# Fitting a nanobody to a helix and strand of NADH dehydrogenase subunit 2 of the 1 alpha subcomplex

A helical glutamate with a lysine one turn away is the most distinctive residue of this site, which also takes in a neighbouring strand and the C-terminal tail. The target is NADH dehydrogenase [ubiquinone] 1 alpha subcomplex subunit 2 from Ecdysozoa, and the binder is a 118-residue nanobody. All structures and outcomes here are computed predictions, untested by experiment.

Target sequence: MASKALKLGPALKEIRIHLCQKSKESLGTREFIQKHYVPIKKSNPKFPILVRECNGVEPKIFARYEFGKESSVSVNNLNAEKVLEVVKELAKGPTK

Starting nanobody: QLQLVESGGGLVQAGGSLRLSCTASGSSARMGWFRQGPGKEREFVASILTRLGIPYYADSVKGRFTISRDNAKNTLYLQMNSLKSEDTAVYYCAAKDTISLNAEWEHWGKGTRVTVSS

This is the structural model for those sequences.
């Protein structure tokens, strides 16, 4: 379950993470980035993970797949470990 | 084909509580509740990520409704508290095979009627 074991791709092409830099609703997402971003990048050095901070936004994770398919999930008020689980779920593909 | 059967609807006084159930014939990635009031469009009420148990709510029901799921029974619940007359609607169970917000809801129940009297 460690984030360093997570493999991203080949069907998953990009992850974008949107969050608010200050809100409590994004606290778990900020903590996810602090705790897990580096281990995930070390395991997936060529995989783009884009972090975008915008004031007042609800935190969301976007996954882009082959052929322009995109999925998104709200991570509002989730703690860091739940955010990691959402990323793992998105990495399984655009459908269950 | 995934089948969804709602139950638990009925007549309830304003301020009261009611619990809806939806039994699914199989699994899905996300389940949810929608409702349609008289003369209104169907609207989102709540959803839950089936495996992770993460709930999502429309603003109009936050703090009053609780969505939950019994994974062993493939049964989705909606606990409705502090009911108001505007909660009067036919409530529909829905499911889809992806956790994505953007995907269409693929499976629908026939609905259960909730009437909130003042």
């Amino acid at each position: 379950m460690a984030s360093k074991a997570l493999k991203l791709g080949p069907a998953l092409k990009e992850i974008r993470i949107h969050l608010c830099q200050k809100s409590k609703e994004s606290l778990g997402t900020r903590e996810f980035i602090q705790k897990h971003y580096v281990p995930i990048k070390k395991s997936n050095p060529k995989f783009p993970i884009l972090v975008r901070e915008c004031n007042g936004v609800e935190p969301k994770i976007f996954a882009r797949y082959e052929f322009g398919k995109e999925s998104s999930v709200s991570v509002n008020n989730l703690n860091a470990e739940k955010v990691l689980e959402v990323v793992k779920e998105l990495a399984k593909g655009p459908t269950k | 084909q995934l089948q969804l059967v709602e139950s638990g609807g009925g007549l309830v006084q304003a301020g009261g509580s009611l619990r809806l159930s939806c039994t699914a014939s199989g699994s899905s990635a996300r389940m949810g509740w929608f409702r349609q009031g008289p003369g209104k469009e169907r609207e989102f009420v709540a959803s839950i990520l089936t495996r992770l148990g993460i709930p999502y709510y429309a603003d109009s029901v936050k703090g009053r409704f609780t969505i939950s799921r019994d994974n062993a029974k493939n049964t989705l619940y909606l606990q409705m508290n502090s009911l108001k007359s505007e909660d009067t609607a036919v409530y529909y169970c829905a499911a889809k095979d992806t956790i994505s917000l953007n995907a269409e809801w693929e499976h629908w129940g026939k609905g259960t009627r909730v009437t909130v009297s003042s």

Numbering is sequential along each chain, with no antibody scheme. Each step makes one mutation in the incumbent, the best design so far, and is judged against it.

## Around the target's Glu89

The first step puts arginine in place of the binder's Ala29, for a predicted gain. Alanine only grazes the target's Lys96. Arginine lies against that lysine, forms a salt bridge with target Glu89 and hydrogen-bonds to the backbones of Glu89 and Gly93. Its reach probably lets it tie helix and tail together, and Arg29 is carried forward.

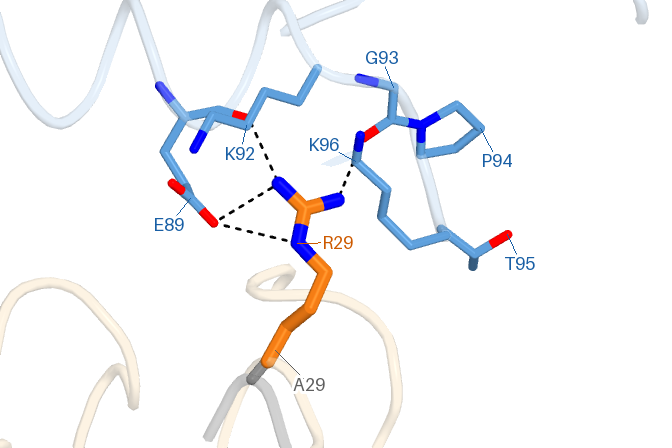
Arginine (orange) in place of Ala29 (gray), with target residues in blue, including Glu89, Gly93 and Lys96. Each close-up shows one of several predicted models, with close polar atoms joined by dashes; the text follows the consensus of the predictions, so the two can differ.

Asparagine in place of Arg51 is predicted to improve binding and joins the incumbent. The arginine makes a salt bridge with target Glu89 but also sits near the positive Lys92. Asparagine hydrogen-bonds to Glu89 and rests against it, so the likely benefit is keeping that partner while shedding the repulsion.

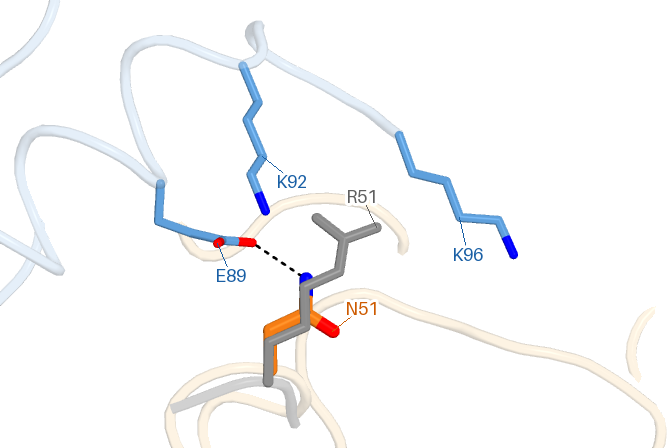
Asparagine in place of Arg51, beside target Glu89, Lys92 and Lys96.

With asparagine in place of Leu52, the predicted loss is large. Leucine covers Glu85 and Val86 on the target helix, whereas the variant cannot be placed reliably. An amide is presumably a poor partner for that nonpolar surface.

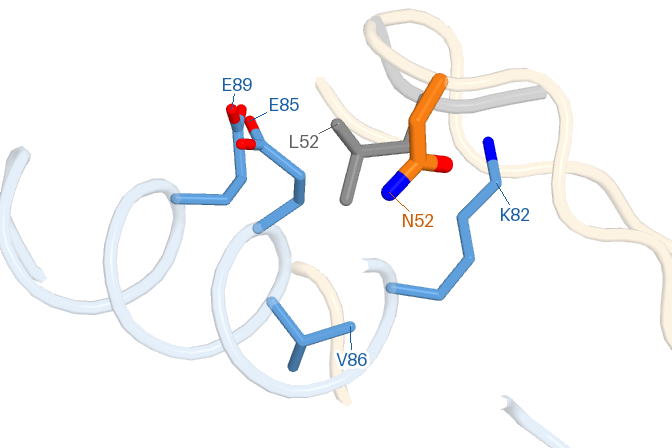
Asparagine in place of Leu52, overlaid on the incumbent's pose, with target Lys82, Glu85, Val86 and Glu89.

Lysine in place of Asn51 is predicted to impair binding severely. It trades the neutral hydrogen bond for a salt bridge with target Glu89, bringing positive charge back beside Lys92. As with arginine, the neighbouring charge seems to cost more than the bridge earns.

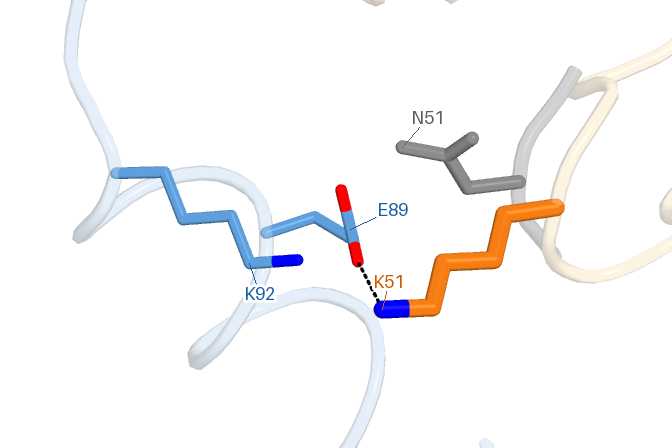
Lysine in place of Asn51, with target Glu89 and Lys92.

## The tail and the surface between helix and strand

Glutamine in place of Ser28 brings a large predicted loss. Serine just brushes target Lys96; glutamine finds no lasting partner, and the binder's Asn51 stops packing against target Glu89. The longer side chain may shift how the loops sit.

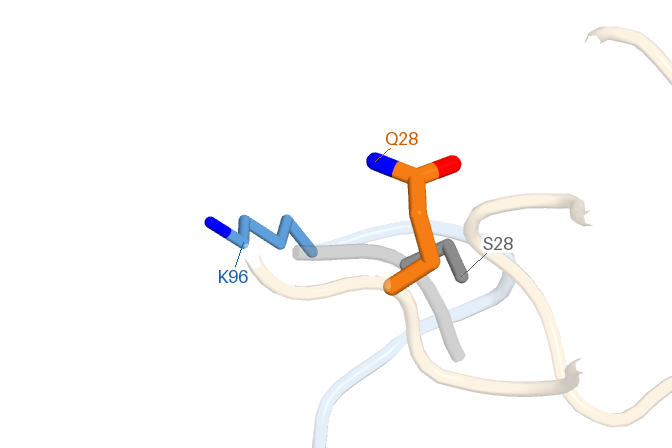
Glutamine in place of Ser28, with target Lys96.

Phenylalanine in place of Ile99 is predicted to be highly damaging. Isoleucine nestles among target Val73, Glu89 and Leu90, spanning strand and helix. The variant has no dependable binding geometry, which suggests that a rigid ring is too bulky for this space.

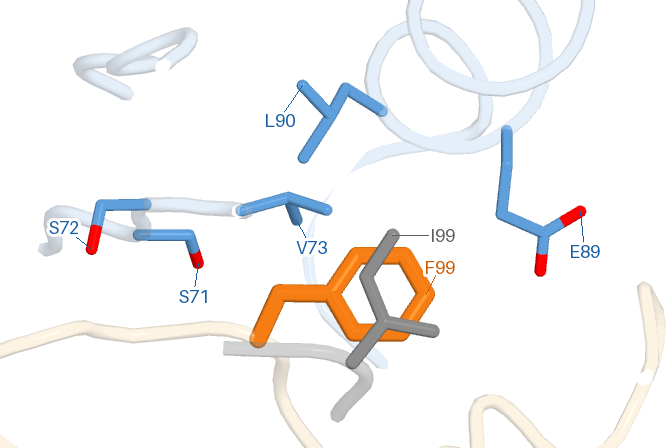
Phenylalanine in place of Ile99, among target residues including Val73, Glu89 and Leu90.

Next comes leucine in place of Ile54, a large predicted loss. Both isomers touch target Leu78, but contacts change elsewhere. Binder Ile99 leaves target Val73, and binder Thr98 picks up target Thr95. Binder Ser100 exchanges its packing on Ser71 and its bond to the Ser72 backbone for hydrogen bonds to target Glu70 and Ser71. Moving one branch point may be enough to slide the nanobody along the strand.

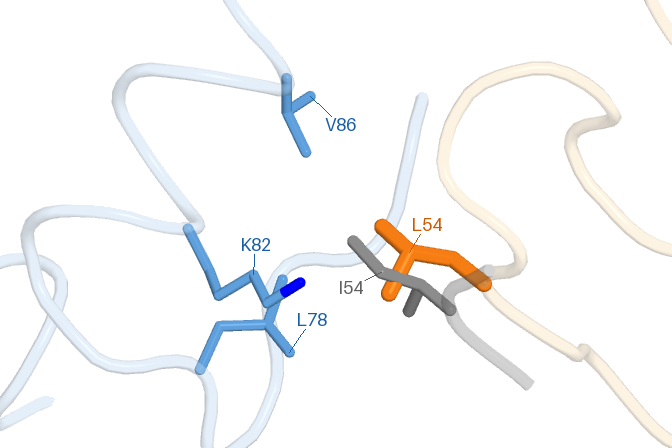
Leucine in place of Ile54, with target Leu78, Lys82 and Val86.

Leucine in place of Ser28 is predicted to impair binding sharply. The light touch on target Lys96 disappears, and binder Asp97 now bonds to that residue's backbone through its side chain instead of its main chain. Since glutamine fares similarly, size looks a likelier problem than polarity.

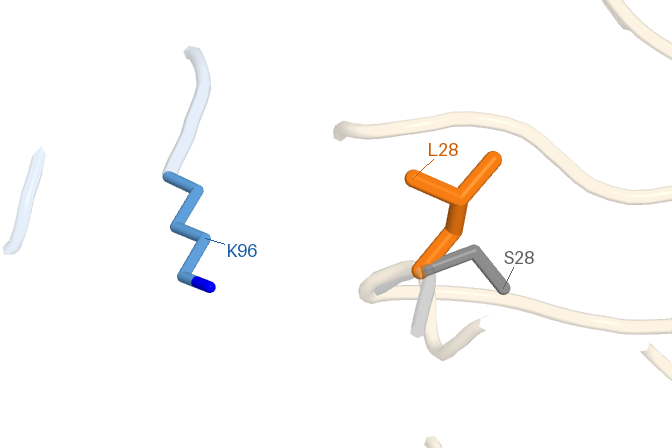
Leucine in place of Ser28, with target Lys96.

Putting tryptophan in place of Arg30 gives a large predicted loss. Arginine has only marginal contact with target Val73, yet the variant yields no trustworthy complex. The contacts do not explain this result.

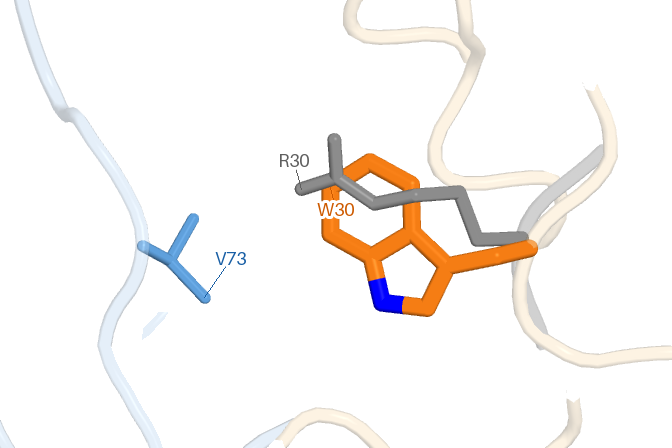
Tryptophan in place of Arg30, with target Val73.

Arginine in place of Ser100 is predicted to be very damaging. Serine fits against target Ser71 and hydrogen-bonds to the backbone of Ser72, while the variant's placement is uncertain. A short hydroxyl can work close to a strand, where arginine probably lacks room.

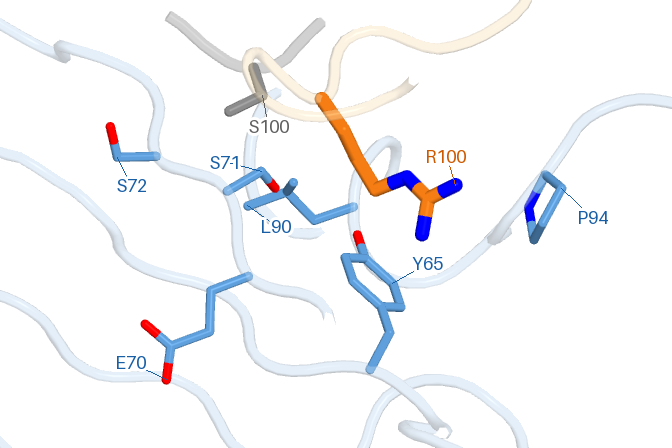
Arginine in place of Ser100, with target residues including Glu70, Ser71 and Ser72.

For methionine in place of Ile54, the predicted loss is large. Isoleucine leans on target Leu78, and no reliable arrangement emerges with methionine. Together with the leucine result, this suggests that isoleucine's beta-branched shape matters beyond its hydrophobicity.

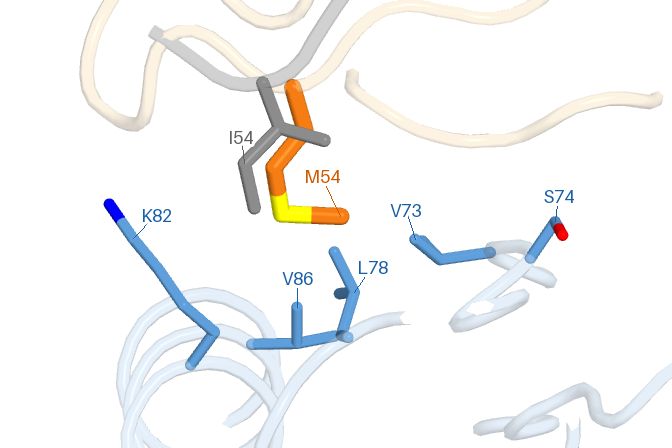
Methionine in place of Ile54, with target residues including Leu78, Lys82 and Val86.

Proline in place of Leu52 is predicted to impair binding greatly. Leucine's packing against target Glu85 and Val86 gives way to a poorly defined complex. Like asparagine, proline probably cannot cover that patch, and its ring may also distort the binder's loop.

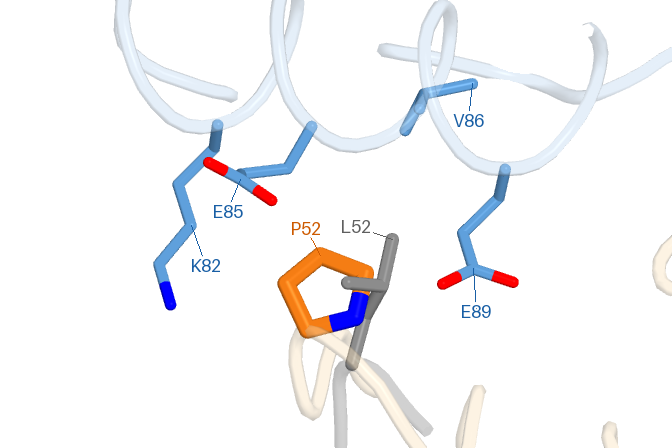
Proline in place of Leu52, with target Lys82, Glu85, Val86 and Glu89.

Threonine in place of Arg29 produces a large predicted loss. In the incumbent, arginine pairs with target Glu89, bonds to the backbones of Glu89, Gly93 and Thr95, and lies along Thr95 and Lys96. The variant does not dock convincingly, plausibly because threonine, like alanine, lacks the length and charge for that network.

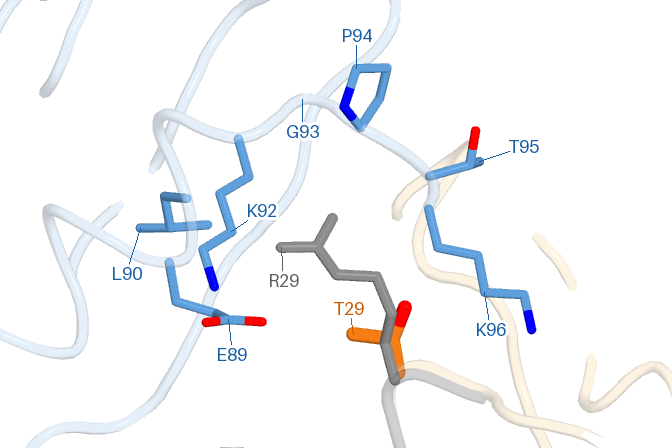
Threonine in place of Arg29, overlaid on the incumbent's pose, with target residues including Glu89, Gly93, Thr95 and Lys96.

## Polar contacts on the strands and helix

Glutamate in place of Leu101 is predicted to be advantageous, and the variant becomes the incumbent. Leucine offers only a main-chain hydrogen bond with target Ser72. Glutamate keeps it, adds a salt bridge to Lys60, packs against both residues and hydrogen-bonds to the Ser72 side chain and Ser74 backbone. Binder Asn102 also gains a bond to Ser72. An acid appears to suit this polar, positively charged face.

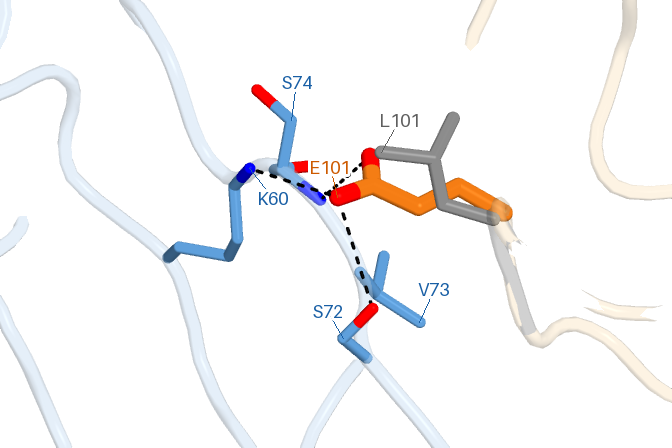
Glutamate in place of Leu101, with target Lys60, Ser72, Val73 and Ser74.

Serine in place of Asn51 is predicted to be tolerated, with no clear change, so asparagine stays. Serine gives up the hydrogen bond to target Glu89 and only skims it and Lys92, while binder Glu101 loses a side-chain bond to target Ser72. Neither bond seems essential.

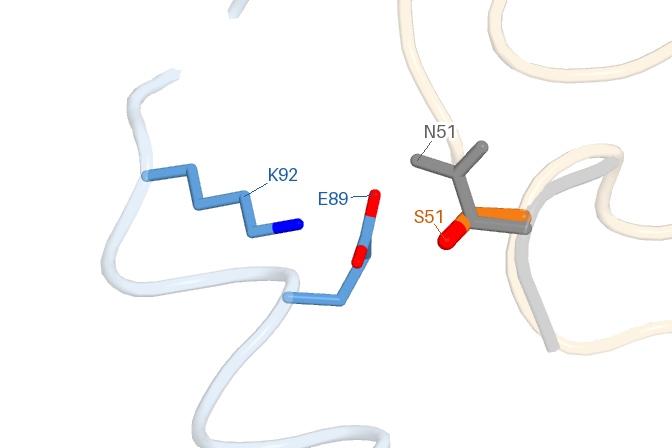
Serine in place of Asn51, with target Glu89 and Lys92.

Valine in place of Asn51 leaves predicted binding about level and is not adopted. It rests against target Glu89 without asparagine's hydrogen bond, and binder Glu101 again drops a bond to target Ser72. With three neutral residues faring alike, avoiding positive charge looks like the main requirement here.

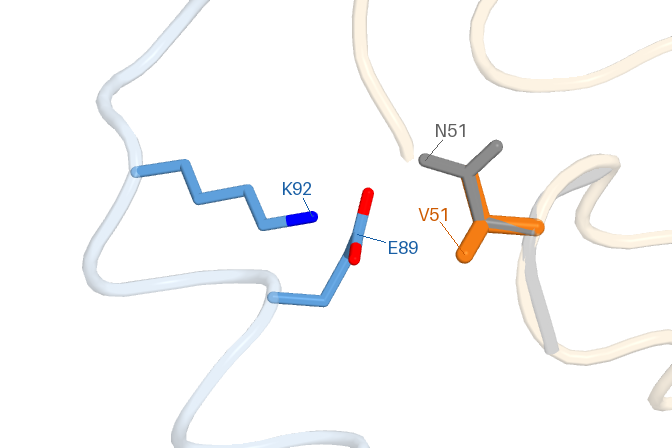
Valine in place of Asn51, with target Glu89 and Lys92.

Lysine in place of Glu101 is a predicted loss. The main-chain bond with target Ser72 survives, but glutamate's side-chain contacts vanish and a like charge now faces Lys60. Binder Ser27 also loses a backbone bond to target Lys96. The reversal supports charge pairing as part of glutamate's advantage.

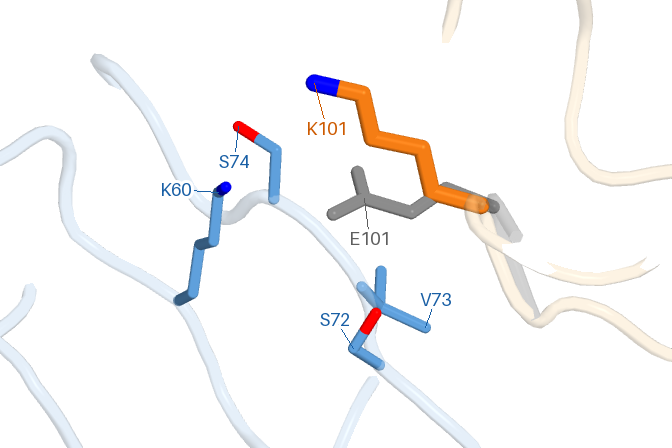
Lysine in place of Glu101, with target Lys60, Ser72, Val73 and Ser74.

Aspartate in place of Asn102 is predicted to be neutral, and the incumbent stands. Either residue hydrogen-bonds to target Ser72, although with aspartate the binder's Glu101 loses its side-chain bond there. The added charge finds no salt-bridge partner.

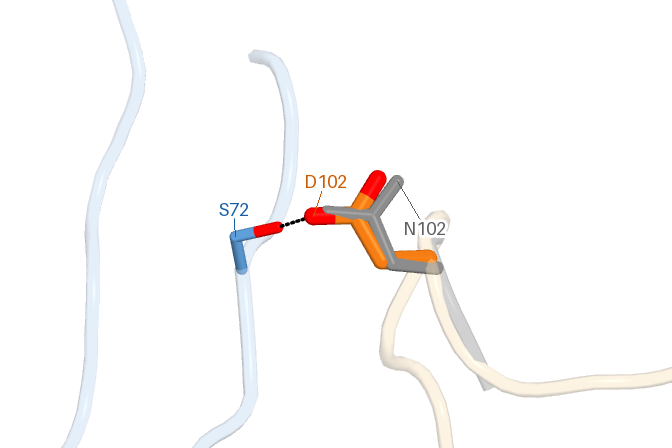
Aspartate in place of Asn102, with target Ser72.

## The whole interface

The best design carries arginine in place of Ala29, asparagine in place of Arg51 and glutamate in place of Leu101. Together they give a large predicted gain over the start, with a confidently modelled interface.

Final nanobody: QLQLVESGGGLVQAGGSLRLSCTASGSSRRMGWFRQGPGKEREFVASILTNLGIPYYADSVKGRFTISRDNAKNTLYLQMNSLKSEDTAVYYCAAKDTISENAEWEHWGKGTRVTVSS

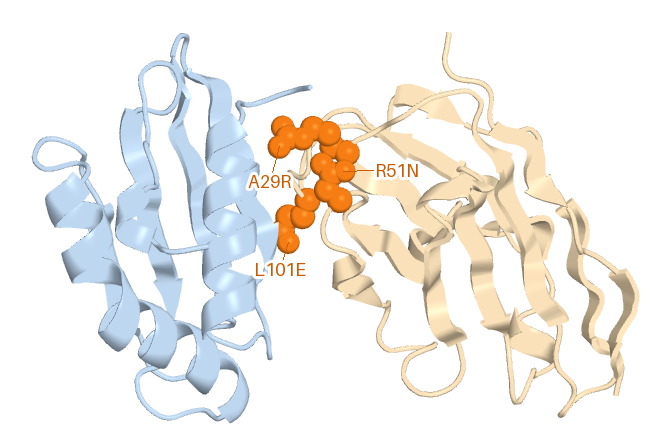
The final complex, with the target in pale blue, the binder in pale orange and the side chains that differ from the start as orange spheres.

The predictions favor charges matched to their whole neighbourhood. Binder position 29 wants arginine, which reaches both target Glu89 and the tail. Position 101 wants glutamate opposite target Lys60. Position 51, near both Glu89 and Lys92, does best uncharged, with asparagine, serine or valine, while position 102 accepts asparagine or aspartate.

For the nonpolar contacts, they favor specific shapes: binder Leu52 on the helix, Ile54 against target Leu78 and Lys82, and Ile99 between helix and strand. They also favor keeping the binder's small Ser28 and Ser100, along with Arg30. The changes they argue against are positive charge at 51 or 101, extra bulk at 28, 99 or 100, a polar residue or proline at 52, and even conservative-looking swaps at 54.